# Nanobody variants against a Microcystis PIN domain protein

The nanobody covers a largely helical surface of its target, a PIN domain-containing protein from Microcystis. Isoleucines, a valine and a tryptophan lie there among glutamates and arginines. Nothing here is assayed: the structures and all effects on binding are model predictions.

Target sequence: MKVVIDTNILVSAILKGRLPRTVIQFVIESNKIEWIVSETILTEYKDVVSRPKFKLSEGVIREWYRIFDTVPRLIDVHSTVDFPRDRSDAKFLACVMTSDADFLITGDKDFEEVDNLGSTTIISASEFKALVIDPVADEES

Starting nanobody: QLQLVESGGGLVQAGGSMRLSCAASRNVLIIAMGWHRQAPGKQRELVAKIFLDFPNYADSVKGRFTISRDNTKNTVYLQMNSLKVEDTAVYYCAALVLDEKRWYWGQGTQVTVSS

Numbering runs sequentially along each chain rather than by an antibody scheme. Each variant is built on and compared with the current lead, initially the starting design.

## F54I

Binder F54, in CDR2, rests against target A13, R21 and W64. The predicted verdict on F54I is strongly destabilizing for binding. No reliable bound arrangement emerges, perhaps because a branched aliphatic side chain cannot replace a flat ring.

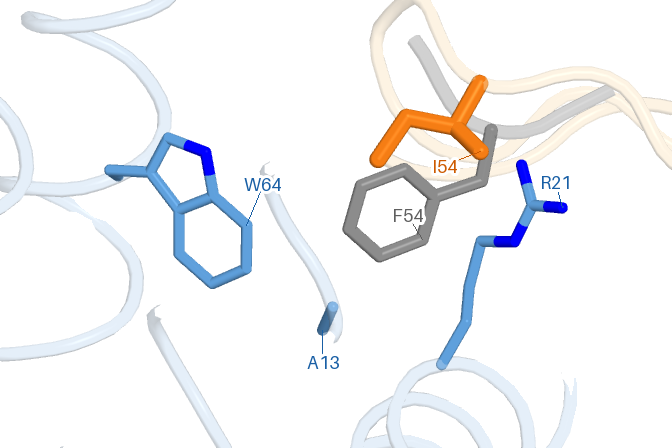
F54I beside target A13, R21 and W64, with the old side chain gray, the new one orange and target residues blue. In every panel, a dashed line is a polar contact in that particular model; the text goes by what most predictions agree on, which may be fewer bonds.

## D53W

Binder D53, also in CDR2, touches target V60. Introducing D53W should make binding much weaker. The variant cannot be placed with confidence, and a bulky indole may be hard to accommodate where a small acid sits.

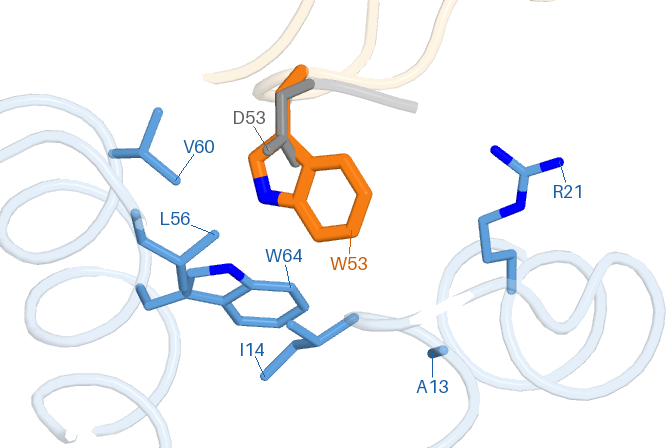
D53W with target residues including L56, V60 and W64.

## L29Q and K101E

Binder L29 in CDR1 lies against target R66, while K101 in CDR3 grazes target I28, S30 and N31. The computed annotation for L29Q with K101E is sharply affinity-reducing. There is no dependable pose, and the loss of leucine cannot be separated from the charge reversal.

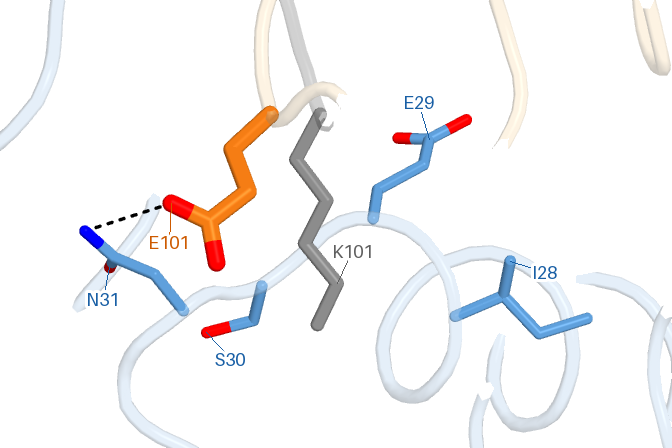
K101E near target I28, E29, S30 and N31.

## K101R

Binder K101, only skimming target I28, S30 and N31, now becomes arginine. With K101R, the modelled interaction is stronger than that of the current lead. R101 hydrogen-bonds to the backbone of target I28 and S30. Its broad guanidinium group probably suits the carbonyls exposed at this helix end better than lysine's amine does. This variant becomes the current lead.

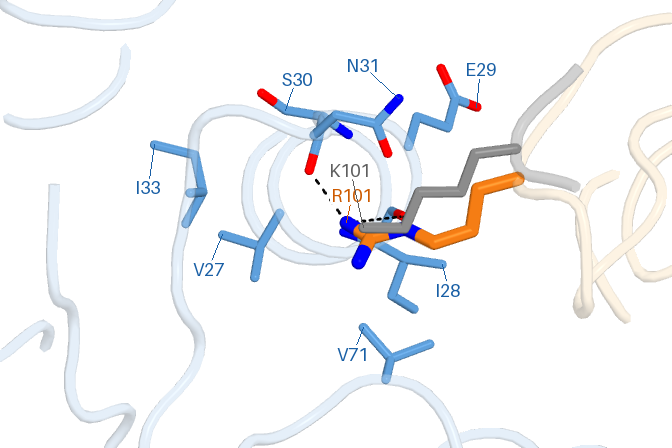
K101R with target residues including V27, I28 and S30.

## L98F

Binder L98, in CDR3, nestles against target R66, I67 and T70. L98F is predicted to hinder binding. The ring meets target T70 and V71 but leaves R66 and I67. Binder L29 gains target T70, binder I31 trades target I67 for I28 and E29, and binder K49 loses its salt bridge to target E29. The larger side chain seems to shift the interface.

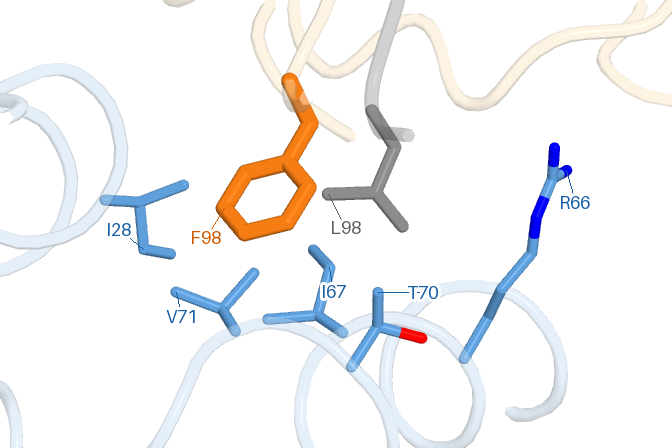
L98F among target I28, R66, I67, T70 and V71.

## L96I

Binder L96, in CDR3, contacts target E29. The L96I variant underperforms the current lead in predicted binding. Isoleucine still touches E29, so the contacts do not explain the loss.

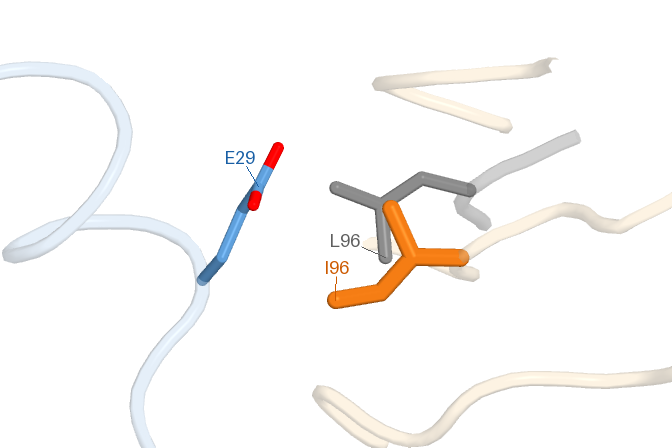
L96I next to target E29.

## L52K

Binder L52, in CDR2, sits against target E63, W64 and I67. The computed verdict on L52K is severely destabilizing for binding. Lysine keeps these neighbors and forms a salt bridge with E63, which binder I31 now also touches. However, binder framework residue R69 loses its own bridge to E63, and binder F54 leaves target A13 and W64. The new charge likely competes with R69 and is costly to bury beside hydrophobic residues.

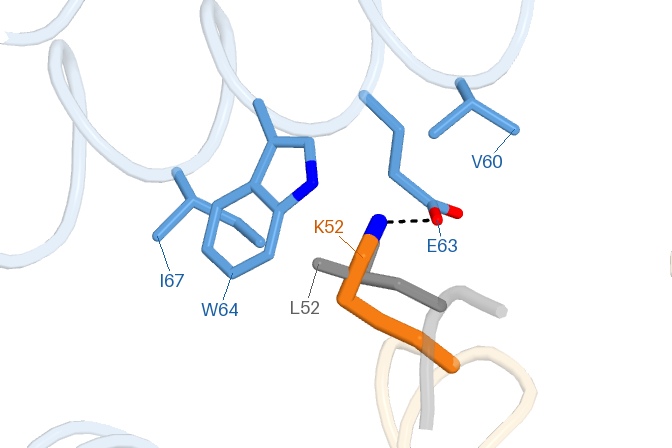
L52K with target V60, E63, W64 and I67.

## W103V

Binder W103, in CDR3, makes only glancing contact with target E29. W103V should make binding weaker. Valine has no persistent target contact, and binder R101 loses its hydrogen bond to the target I28 backbone. Tryptophan may help hold CDR3 in shape.

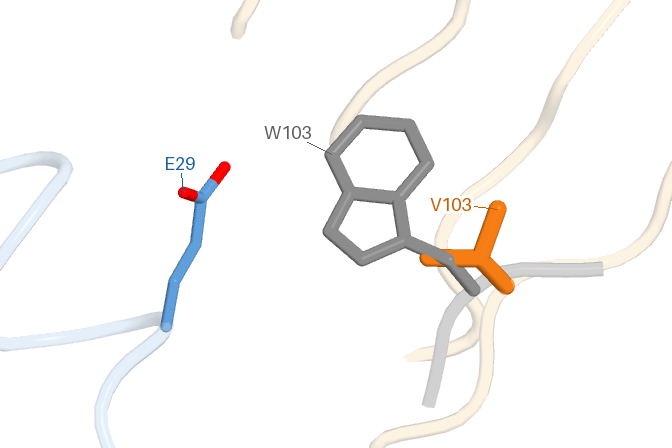
W103V near target E29.

## K49D and L98F

Binder K49, in CDR2, forms a salt bridge with target E29, and binder L98 touches target R66, I67 and T70. The predicted annotation for K49D with L98F is affinity-reducing. D49 has no lasting target contact, and F98 again moves to target T70 and V71. Binder L29, I31 and N71 gain target T70, I28 and E63, respectively. An acid facing E29 is plausibly unfavorable, but L98F alone also ranks lower, leaving the cost of K49D unclear.

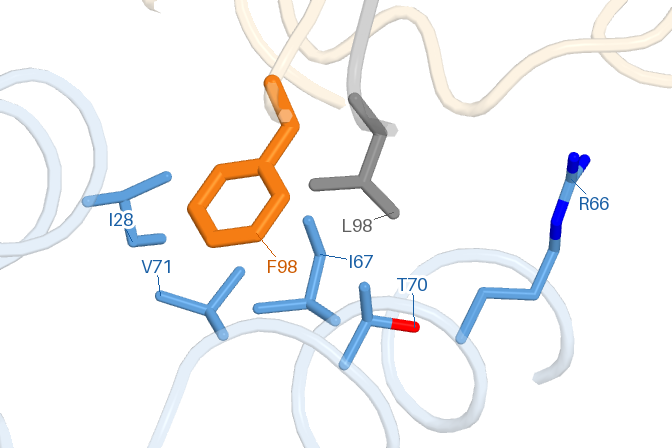
L98F in the double variant, with target R66, I67, T70 and V71.

## F54Y

This substitution adds a hydroxyl to binder F54, which contacts target A13, R21 and W64. With F54Y, the modelled interaction roughly matches that of the current lead. Tyrosine retains only R21, while binder F51 picks up target W64, possibly compensating. The lead keeps F54.

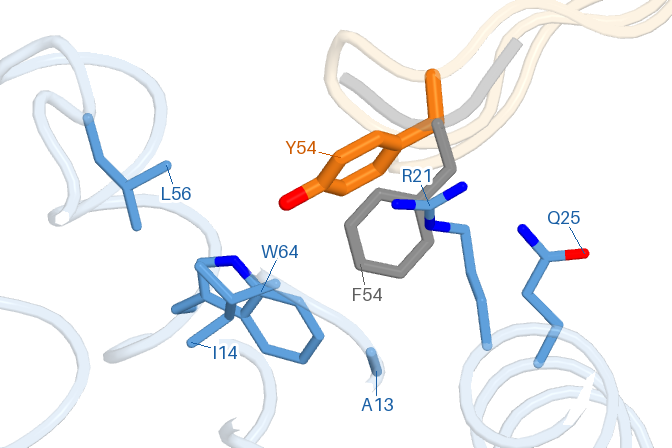
F54Y with target residues including A13, R21 and W64.

## F54I on the R101 background

Binder F54, still against target A13, R21 and W64, becomes isoleucine with R101 now present. Here F54I is expected to hinder binding. I54 touches only R21. Tyrosine has the same limited contact without a penalty, suggesting that aromatic shape matters.

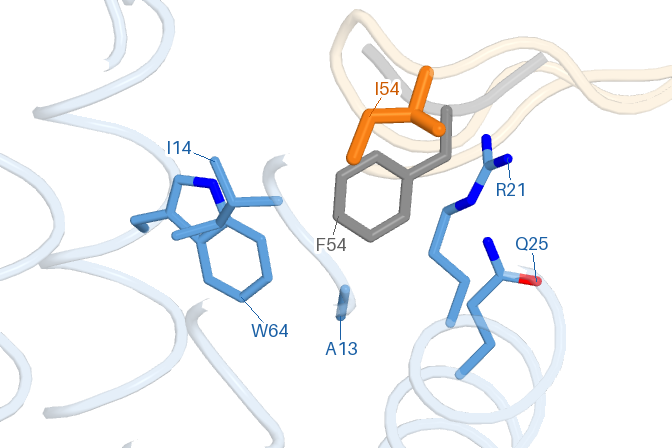
F54I with target A13, I14, R21, Q25 and W64.

## I31L and L98T

Binder I31 in CDR1 touches target I67, and binder L98 spans target R66, I67 and T70. Carrying I31L and L98T, the variant falls below the current lead in computed binding. L31 keeps I67 and adds target I28, whereas T98 retains only T70. Reduced packing by the short, polar threonine is a plausible cause, although neither substitution is tested alone.

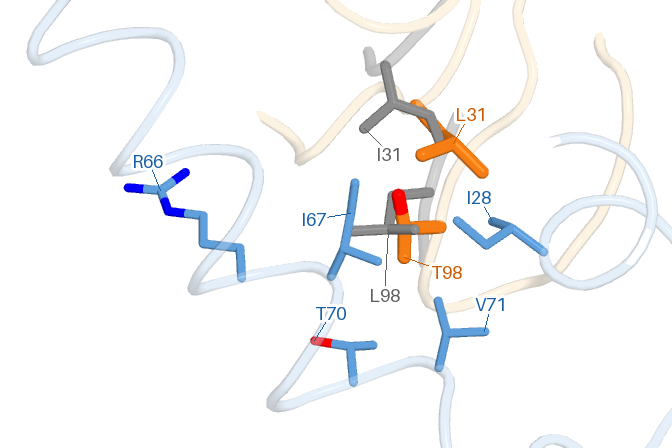
L98T and I31L among target I28, R66, I67, T70 and V71.

## D53L

Binder D53 borders target V60. The predicted verdict on D53L is destabilizing for binding. Leucine still meets V60, but binder F54 loses target A13, and the salt bridge from binder R69 to target E63 disappears. Aspartate may support a CDR2 conformation that a hydrophobic replacement disturbs.

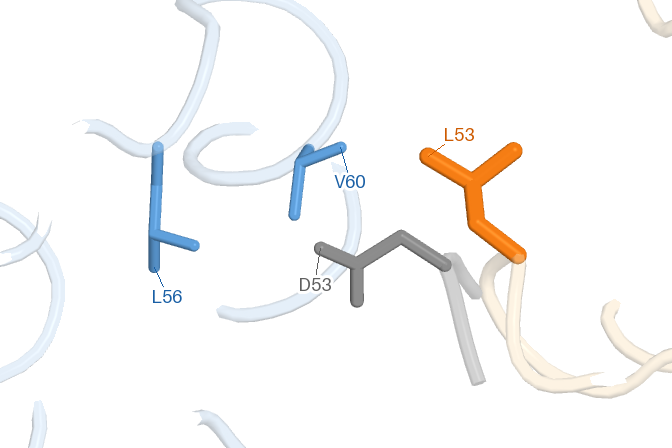
D53L beside target L56 and V60.

## D53I and R101N

Binder D53 touches target V60, and binder R101 hydrogen-bonds to the backbone of target I28 and S30. Together, D53I and R101N should make binding far weaker. No trustworthy complex results. Asparagine probably lacks arginine's reach and isoleucine may disturb CDR2, but their shares are unknown.

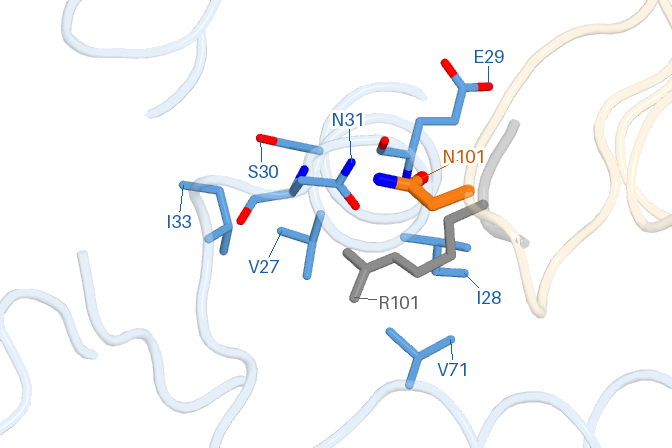
R101N, with the variant overlaid on the earlier design's pose, near target V27, I28 and S30.

## N56E and L96F

Binder N56 in CDR2 has no consistent target contact, while binder L96 touches target E29. The computed annotation for N56E with L96F is affinity-enhancing. F96 covers target I28 as well as E29, and E56 brushes target R18, R21 and Q25. Binder F51 gains target W64, while binder F54 exchanges target A13 and W64 for I14. Wider packing by the ring, attraction between glutamate and the arginines, or both could be responsible. Both substitutions join K101R in the current lead.

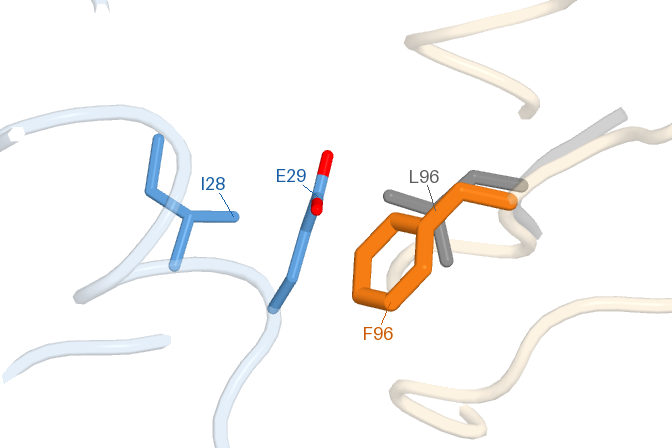
L96F beside target I28 and E29.

## I31W and W103N

Binder I31 contacts target I67, and binder W103 now rests on target E29. With I31W and W103N, the predicted interaction is much weaker than that of the current lead. W31 touches target Q25, I28, E29 and I67 and hydrogen-bonds to E29, while N103 makes no stable contact. Binder L98 gains target V71, but binder F51 loses target I28 and W64, and binder R69 loses its bridge to target E63. The new indole may crowd out F51, and removing W103 may add to the cost.

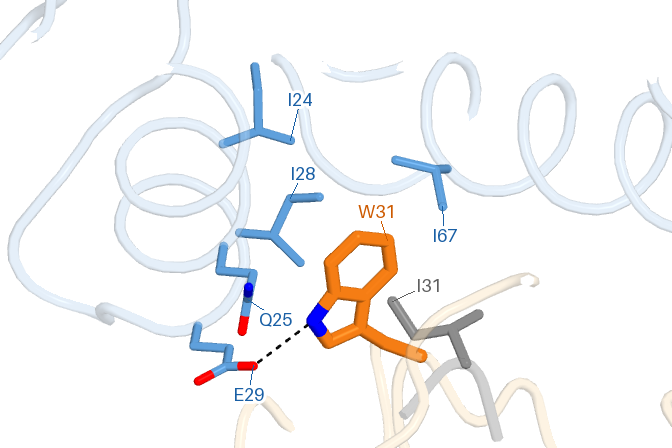
I31W among target I24, Q25, I28, E29 and I67.

## L98N

Binder L98 lies across target R66, I67 and T70. L98N is predicted to hinder binding. Asparagine hydrogen-bonds to T70 but gives up leucine's packing, apparently a poor exchange on this patch.

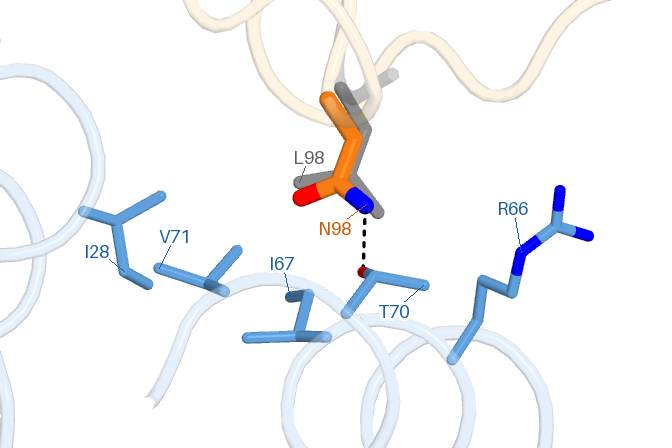
L98N with target I28, R66, I67, T70 and V71.

## The final design

The best design carries N56E, L96F and K101R. It ranks far above the start in predicted binding, and its interface is modelled with confidence.

Final sequence: QLQLVESGGGLVQAGGSMRLSCAASRNVLIIAMGWHRQAPGKQRELVAKIFLDFPEYADSVKGRFTISRDNTKNTVYLQMNSLKVEDTAVYYCAAFVLDERRWYWGQGTQVTVSS

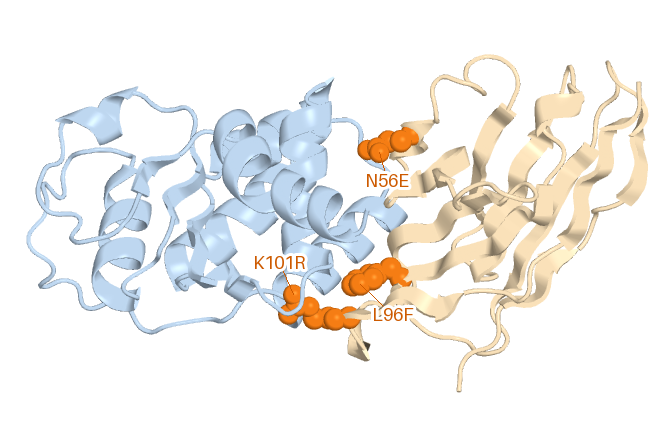
The final complex, with the target pale blue, the binder pale orange and the side chains changed by N56E, L96F and K101R as orange spheres.

## What this target wants from a binder

The predictions favor a hydrophobic center, with binder I31, F51, L52 and L98 together covering target I28, W64 and I67. Leucine is preferred over every replacement tried at binder positions 52 and 98. Position 54 favors an aromatic ring against target R21, and position 53 favors aspartate despite its hydrophobic neighbor.

Around this center, the preferred model has binder R101 hydrogen-bonding to the backbone of target V27, I28 and S30, with binder W103 as likely support. Salt bridges join binder K49 to target E29 and binder R69 to target E63. Binder E56 and F96 are favored as a pair.

The predictions argue against lysine at binder position 52, hydrophobic residues at 53, isoleucine at 54 or 96, bulkier or polar residues at 98, and a smaller side chain at 103. They also disfavor gaining a hydrogen bond or salt bridge at the expense of established packing.